# Mutating a nanobody against a terminal repeat-encoded protein

The target was a terminal repeat-encoded protein, or possibly one domain of it. Its binding site combined a glutamate-rich helix with neighbouring strands and the amino terminus.

Target sequence: MDNIKGIIVTTTCANFKEGGILIINKDLTSLPLEEALERIEIGLETNSNIKLPHKDNKGYSIILPSSIVGYDVHIEEEEL

Starting nanobody: QVQLQESGGGLVQPGGSLRLSCAASGFISEYSRDSWVRQAPGEGREWVSYISNSGDTAYYADSVKGRFTIARDNVKNTLYLLMDSLKSDDTAVYYCARFDYEKVNNILRPISGVWGQGTQVTVSS

The two are predicted to dock like this:
Amino acid sequence: MDNIKGIIVTTTCANFKEGGILIINKDLTSLPLEEALERIEIGLETNSNIKLPHKDNKGYSIILPSSIVGYDVHIEEEEL
Amino acid sequence: QVQLQESGGGLVQPGGSLRLSCAASGFISEYSRDSWVRQAPGEGREWVSYISNSGDTAYYADSVKGRFTIARDNVKNTLYLLMDSLKSDDTAVYYCARFDYEKVNNILRPISGVWGQGTQVTVSS
């Protein structure tokens, strides 16, 4: 998988301030996006919470796998 | 339908080495992601390593970096994990996983995730 620019997660959970869409990009998390995607994949398949450190490394976003309706991976140079 | 089968696990002393294999039956898509994941007794599943579809780029969890090597042979449709300097903390069932995607323009959409049955690695004195 080449150059991940962002991961768009459709959710049912208001824990991300808005039910609907969570945008995971370099502004949300300090993780390389390839690793963030790996955590999503594993979390969904194993029904485990998905923990992403914040960009400043002073906290975490936790995504419940049951709240995820689906996700898309954006590659190349797209604004997210 | 893709099926994955792990092999190469076993009992080894601390400091020992093992080579795990994951044979895939079926087709490698251009947008597959292959990973090794492990689960220690009483623990959740922990990501170990990921390799890009081309095999050019490998990623490792900090706990195994410098000790483990992931490789993929696309001709044999086989994923490998070379484990060196094994420690008791590496004791776990090791699974390979494949996450397939379809590409629509510059968007990858997930289509399947498949796991093998696992192979036991036990590191004990």

All structures and binding outcomes described here came from computational prediction, not measurement. Residues are numbered sequentially along each chain, not by an antibody scheme.

In the starting model, the target helix presented Glu34, Glu35, Glu38, Glu41 and Glu45, interspersed with Leu37, Ile42 and Thr46. The nanobody covered it with framework residues and its binding loops, CDR1, CDR2 and CDR3. CDR3 also ran along the target strand from Tyr71 to Ile75. Each variant was made from, and compared with, the best design so far, called the incumbent.

## Tyrosine 101 to tryptophan and arginine 109 to histidine

Both mutations lay in CDR3. Tyr101 rested against target Met1 and Tyr71 and hydrogen-bonded to Glu41 and Tyr71, whereas binder Arg109 only grazed target Asp72.

Predicted affinity fell sharply, and no reliable binding geometry emerged. Tryptophan is bulkier than tyrosine and lacks its hydroxyl, so it may have disrupted those hydrogen bonds, although the histidine could also have contributed.

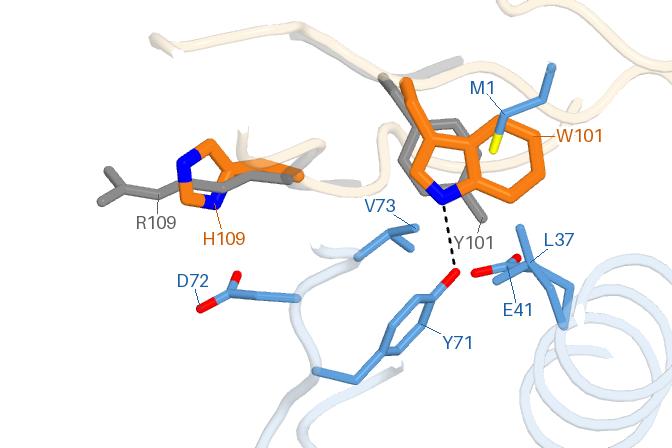
Tyrosine 101 to tryptophan and arginine 109 to histidine near target Glu41, Tyr71 and Asp72, with old side chains gray, new ones orange and target residues blue. Only one of the repeated predictions is pictured each time, with dashes for its possible hydrogen bonds; a bond that most other predictions lack is treated as absent in the text.

## Arginine 33 to histidine and tyrosine 101 to isoleucine

Arg33 in CDR1 formed salt bridges with target Glu38 and Glu41, touched Met1 and Leu37, and hydrogen-bonded to the Glu34 backbone. It shared Glu41 with binder Tyr101.

This variant was predicted to bind far worse and could not be placed with confidence. Histidine is shorter and mostly neutral, and isoleucine's side chain cannot form hydrogen bonds, so Glu41 probably lost its partners.

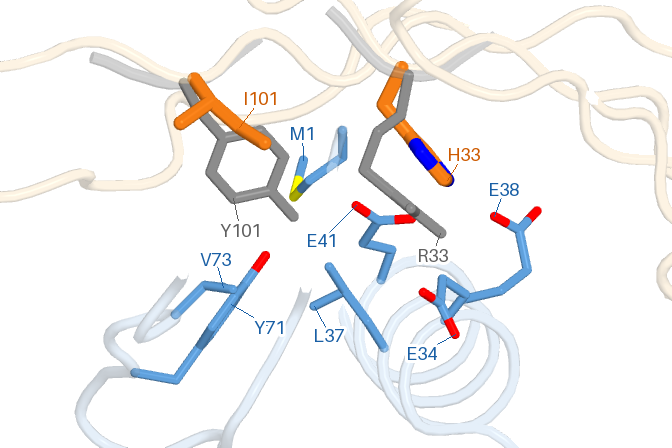
Arginine 33 to histidine and tyrosine 101 to isoleucine, overlaid on the incumbent's pose near target Glu38 and Glu41.

## Leucine 108 to threonine

Leu108 in CDR3 nestled against target Met1, Val73 and Ile75, with its backbone hydrogen-bonded to that of Val73.

Threonine alone was predicted to destabilize the complex severely, leaving no dependable pose. A shorter, polar side chain would cover this hydrophobic patch poorly, which might also loosen the backbone pairing.

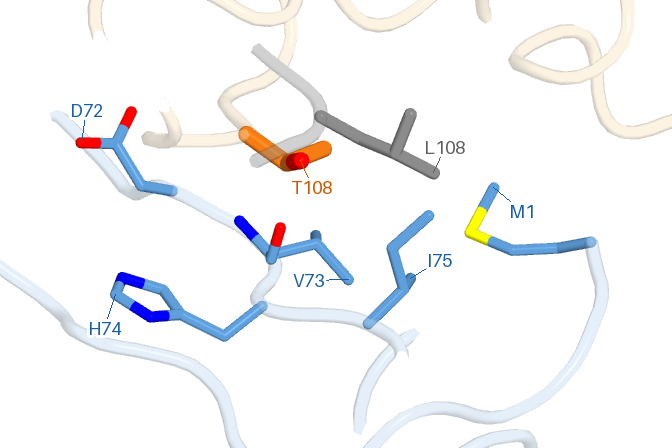
Leucine 108 to threonine, overlaid on the incumbent's pose beside target Met1, Val73 and Ile75.

## Serine 35 to threonine and tyrosine 50 to leucine

Ser35 in CDR1 hydrogen-bonded to target Glu38, and Tyr50 in CDR2 lay against the same glutamate.

Predicted affinity was essentially unchanged, and the incumbent stayed. Thr35 kept the hydrogen bond and added packing against Glu38, while Leu50 only brushed target Glu34 and Glu38. Preserving the hydroxyl at 35 may have sufficed, or a small gain and loss may have cancelled.

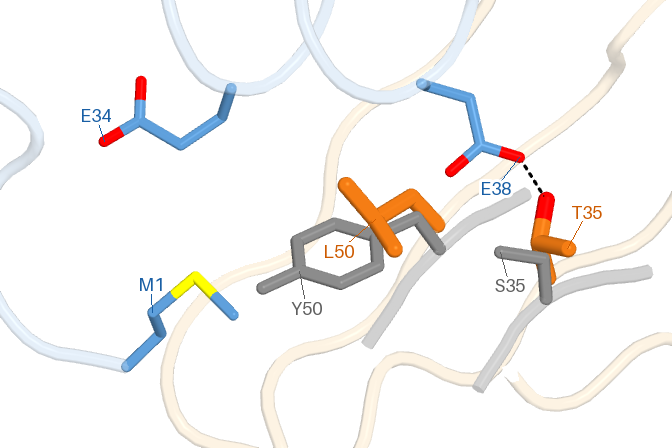
Serine 35 to threonine and tyrosine 50 to leucine near target Glu34 and Glu38.

## Arginine 33 to valine and isoleucine 107 to lysine

Binder Arg33 paired with the helix glutamates, while Ile107 in CDR3 lay across target Asp72 and His74.

The predicted effect was strongly negative, with no trustworthy interface to inspect. Lysine could in principle pair with Asp72, but any such benefit was apparently outweighed, perhaps by the loss of arginine's salt bridges.

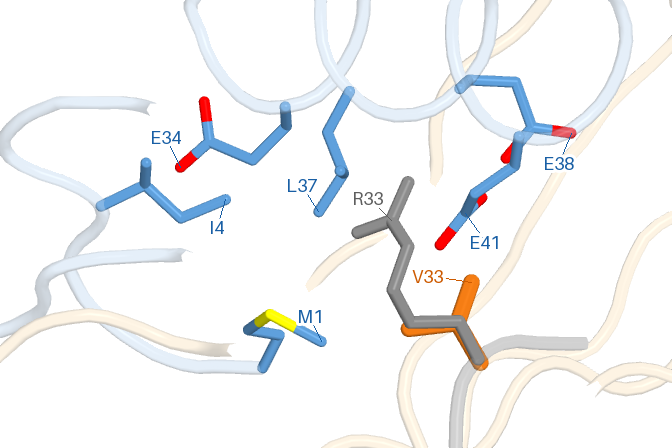
Arginine 33 to valine, overlaid on the incumbent's pose near target Leu37, Glu38 and Glu41.

## Glycine 113 to alanine

Gly113, late in CDR3, made only glancing contact with target Glu45.

With alanine, predicted affinity rose, and this variant became the incumbent. Ala113 packed against Glu45, suggesting that its methyl group filled a small gap. Alanine also allows fewer backbone conformations than glycine and may have steadied the loop.

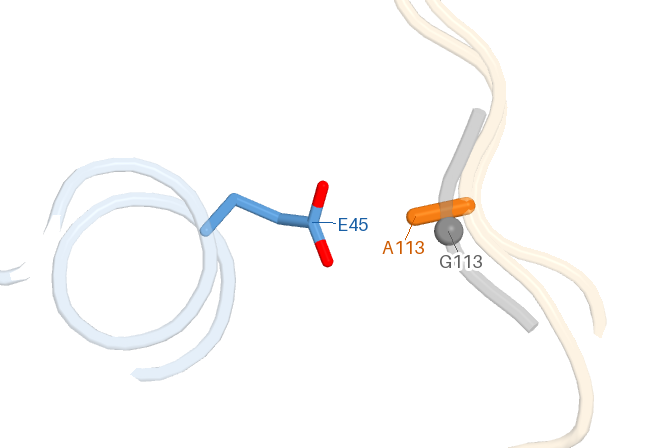
Glycine 113 to alanine beside target Glu45.

## Asparagine 53 to glycine and leucine 108 to phenylalanine

Asn53 in CDR2 scarcely reached target Met1. Binder Leu108 contacted target Met1 and Ile75 and retained its backbone bond to Val73.

Predicted affinity was much lower, and the nanobody's placement became uncertain. Phenylalanine is hydrophobic, but its rigid ring may have been too large for the space beside the strand. Added flexibility from glycine could not be excluded as a cause.

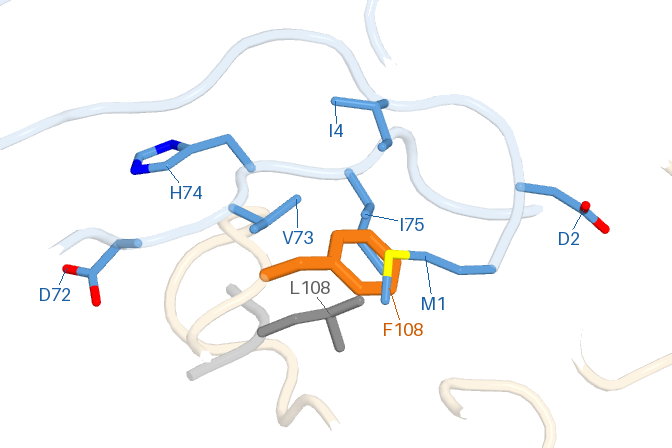
Leucine 108 to phenylalanine, overlaid on the incumbent's pose near target Met1, Val73 and Ile75.

## Arginine 33 to lysine and tyrosine 101 to lysine

Lysines replaced binder Arg33 and Tyr101, which converged on target Glu41 through a salt bridge and a hydrogen bond, respectively.

The pair was predicted to destabilize the complex greatly, and no credible pose remained. Extra positive charge was therefore not enough. Lysine reproduces neither arginine's flat array of hydrogen-bond donors nor tyrosine's ring, and either difference could have mattered.

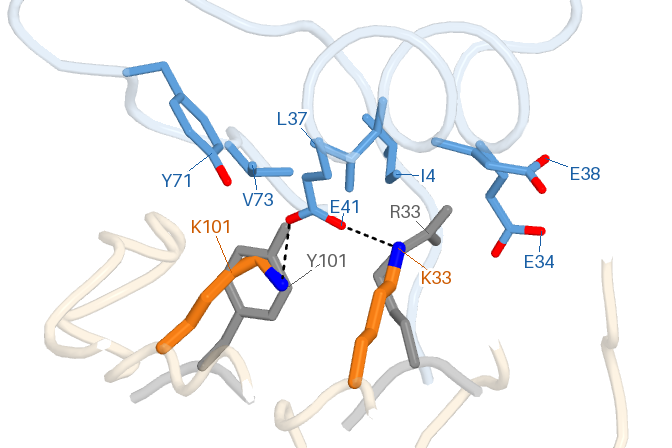
Arginine 33 to lysine and tyrosine 101 to lysine near target Glu38, Glu41 and Tyr71.

## Arginine 33 to serine and tyrosine 59 to histidine

Binder Arg33 bridged target Glu38 and Glu41, while Tyr59 in CDR2 leaned on target Pro32 and Glu34.

Predicted affinity fell steeply, and new contacts could not be assigned. Serine is neutral and probably too short to span the glutamates, though the smaller ring at 59 may also have cost packing.

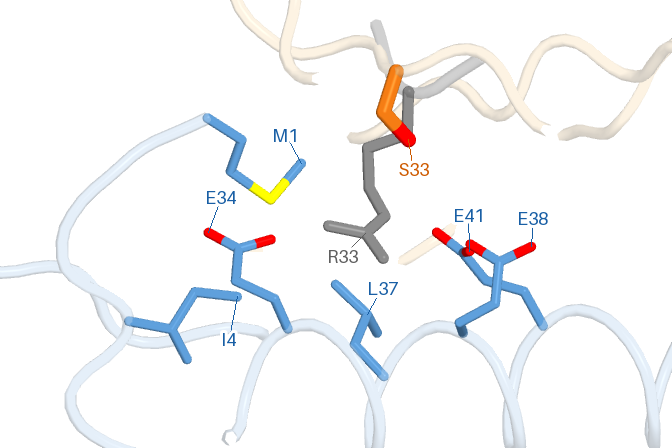
Arginine 33 to serine, overlaid on the incumbent's pose near target Glu34, Glu38 and Glu41.

## Arginine 33 to valine and tyrosine 101 to methionine

Here nonpolar residues replaced binder Arg33 and Tyr101, both of which touched target Met1 and bonded to Glu41.

The result was predicted to bind much worse, without a well-defined orientation. Although these side chains might suit Met1, they would likely leave the Glu41 carboxylate short of polar partners.

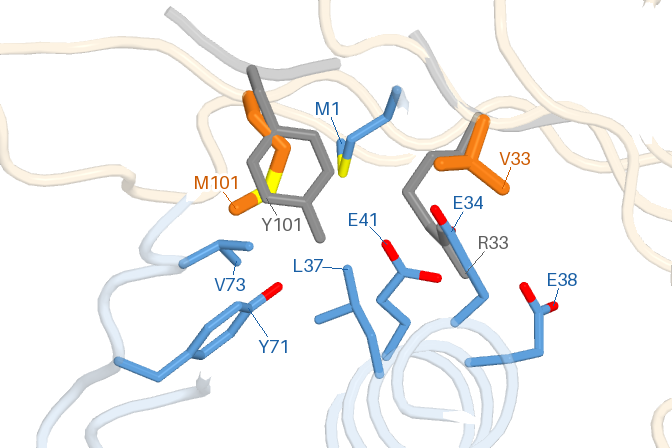
Arginine 33 to valine and tyrosine 101 to methionine, overlaid on the incumbent's pose near target Met1 and Glu41.

## Arginine 33 to tyrosine and leucine 108 to isoleucine

Binder Arg33 engaged the acidic helix, and Leu108 sat against target Met1 and Ile75.

A large negative effect was predicted, and the binding mode was unresolved. Tyrosine cannot form salt bridges, while isoleucine branches closer to the backbone than leucine and might fit differently. The paired change could not show whether isoleucine alone was tolerable.

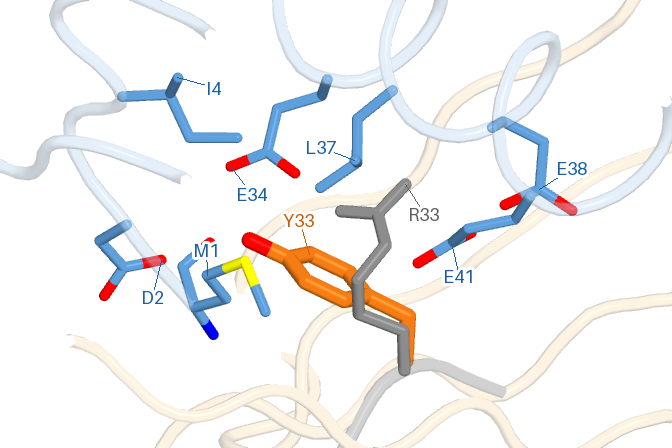
Arginine 33 to tyrosine, overlaid on the incumbent's pose near target Met1, Glu38 and Glu41.

## Phenylalanine 99 to arginine and lysine 103 to arginine

In CDR3, Phe99 lay against target Glu41, Ile42 and Glu45, and Lys103 touched target Ile75.

These mutations were predicted to stabilize the complex, and both joined Ala113 in the incumbent. Arg99 formed salt bridges with target Glu38, Glu41 and Glu45, while Arg103 kept the Ile75 contact and paired with target Glu78. Elsewhere, binder Arg33 and Tyr59 stopped packing against Glu41 and Pro32, respectively, and Tyr101 lost its hydrogen bond to target Tyr71.

Replacing a neutral ring amid carboxylates with a positive group plausibly outweighed those losses, but neither arginine was tested separately.

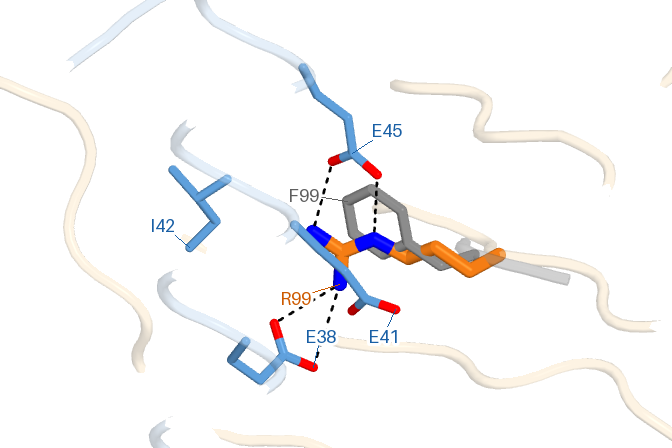
Phenylalanine 99 to arginine among target Glu38, Glu41, Ile42 and Glu45.

## Tyrosine 101 to asparagine and isoleucine 107 to asparagine

Binder Tyr101 still touched target Met1 and hydrogen-bonded to Glu41, while Ile107 covered target Asp72 and His74.

Predicted affinity was far lower, and no convincing complex formed. Asparagine can donate hydrogen bonds, but it may have lacked the reach needed at 101 or the nonpolar surface useful at 107.

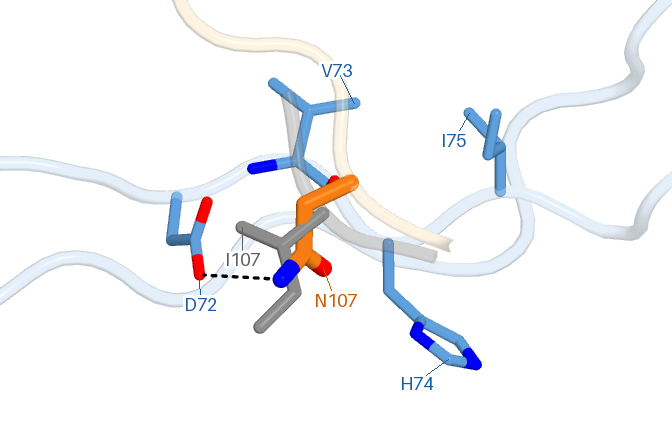
Isoleucine 107 to asparagine beside target Asp72 and His74.

## Arginine 33 to glutamine and arginine 99 to asparagine

Both binder arginines formed salt bridges with target Glu38 and Glu41, and Arg99 also reached Glu45.

With amides in their place, predicted affinity fell heavily and the pose became unreliable. Neutral hydrogen-bond donors apparently could not replace the charge and length of these arginines, at least not both together.

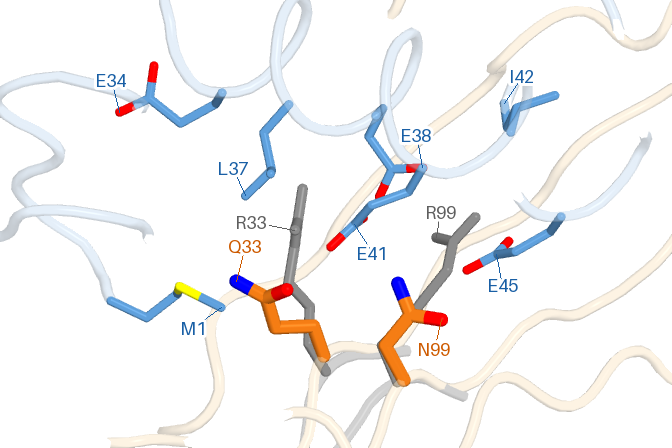
Arginine 33 to glutamine and arginine 99 to asparagine, overlaid on the incumbent's pose near target Glu38, Glu41 and Glu45.

## Arginine 99 to lysine and proline 110 to tyrosine

Binder Arg99 sat within the glutamate cluster, and Pro110 in CDR3 rested on target Tyr71.

The variant was predicted to bind far worse, with its contacts left uncertain. Lysine preserved the charge but may have bridged the carboxylates less well. Equally, exchanging proline for a large aromatic residue could have reshaped the loop.

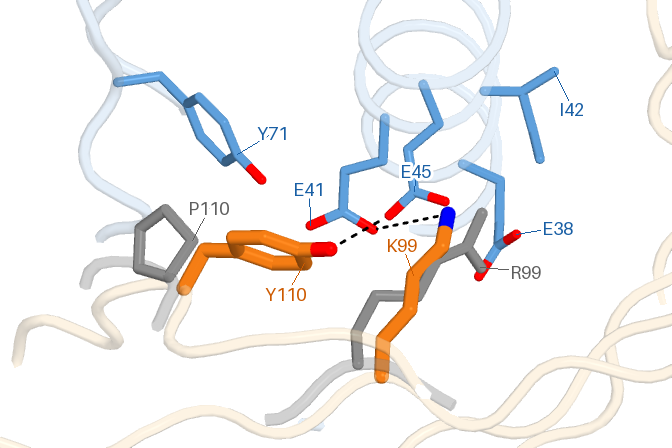
Arginine 99 to lysine and proline 110 to tyrosine near target Glu41, Glu45 and Tyr71.

## Serine 52 to phenylalanine and isoleucine 107 to valine

Ser52 in CDR2 had no persistent contact with the target. Binder Ile107 lay over target Asp72 and His74.

The predicted effect was positive, and both mutations were carried forward. Val107 kept the same partners, and Phe52 likewise found no lasting contact. Elsewhere, binder Tyr31 gained a hydrogen bond to target Asp2, and Leu108 regained packing against target Val73. The loops may have settled differently, but contacts at the mutated positions did not explain the gain.

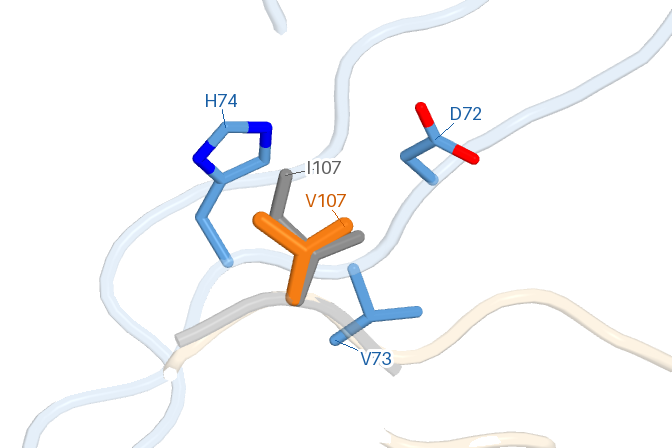
Isoleucine 107 to valine beside target Asp72, Val73 and His74.

## Arginine 33 to isoleucine and leucine 108 to serine

Binder Arg33 touched target Leu37 and paired with Glu38 and Glu41, while Leu108 fitted against target Val73 and Ile75.

The mutations were predicted to destabilize the complex markedly, and no secure placement was found. A hydrocarbon facing carboxylates and a small hydroxyl facing hydrophobic residues probably mismatched both parts of the site.

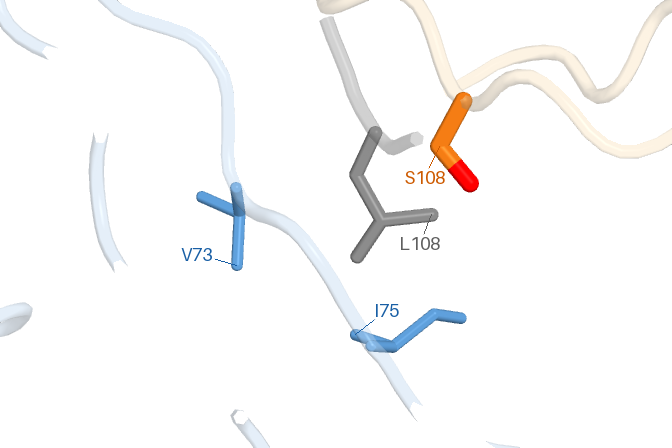
Leucine 108 to serine, overlaid on the incumbent's pose beside target Val73 and Ile75.

## Aspartate 34 to phenylalanine

The binder's Asp34, next to Arg33 in CDR1, made no sustained contact with the target.

Predicted affinity stayed about level, so the incumbent was retained. Phe34 also lacked a steady partner, which probably explained the tolerance. The contacts of binder Tyr31 with target Asp2 and of the Leu108 side chain with target Val73 disappeared, suggesting that neither was decisive.

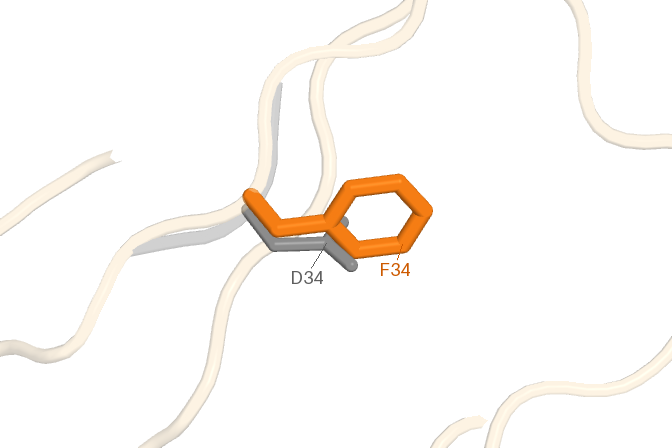
Aspartate 34 to phenylalanine in the binder, with no target residue near enough to be drawn.

## The resulting design and what the target favored

The best design carried serine 52 to phenylalanine, phenylalanine 99 to arginine, lysine 103 to arginine, isoleucine 107 to valine and glycine 113 to alanine. Its predicted affinity was far higher than that of the starting nanobody, although confidence in the modelled interface was moderate.

Final sequence: QVQLQESGGGLVQPGGSLRLSCAASGFISEYSRDSWVRQAPGEGREWVSYIFNSGDTAYYADSVKGRFTIARDNVKNTLYLLMDSLKSDDTAVYYCARRDYERVNNVLRPISAVWGQGTQVTVSS

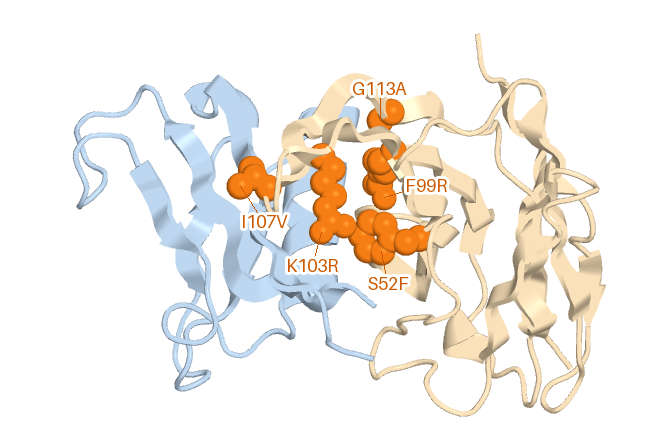
The whole final complex, with the target pale blue, the binder pale orange and side chains that differ from the start as orange spheres.

Against the helix, the predictions favored arginines at binder positions 33 and 99, paired with target Glu38 and Glu41 and, for Arg99, Glu45. Binder Ser35, Tyr101 and Trp115 supplied hydrogen bonds to these glutamates, and alanine was preferred to glycine at 113. The framework's Val37, Arg45 and Trp47 added packing but were never varied.

Along the strand, the favored design paired the backbones of binder Asn106 and Leu108 with target Ile75 and Val73. Leucine covered that hydrophobic patch, valine or isoleucine suited position 107, and Arg103 reached a nearby target carboxylate, Glu77 in the final model.

The predictions argued against replacing Arg33, Tyr101 or Leu108, or giving up Arg99. Every variant that did so was predicted to bind far worse, although only leucine 108 to threonine was tested alone. Overall, they favored arginines and hydrogen-bond donors facing the acidic helix, and modestly sized aliphatic side chains facing the strand.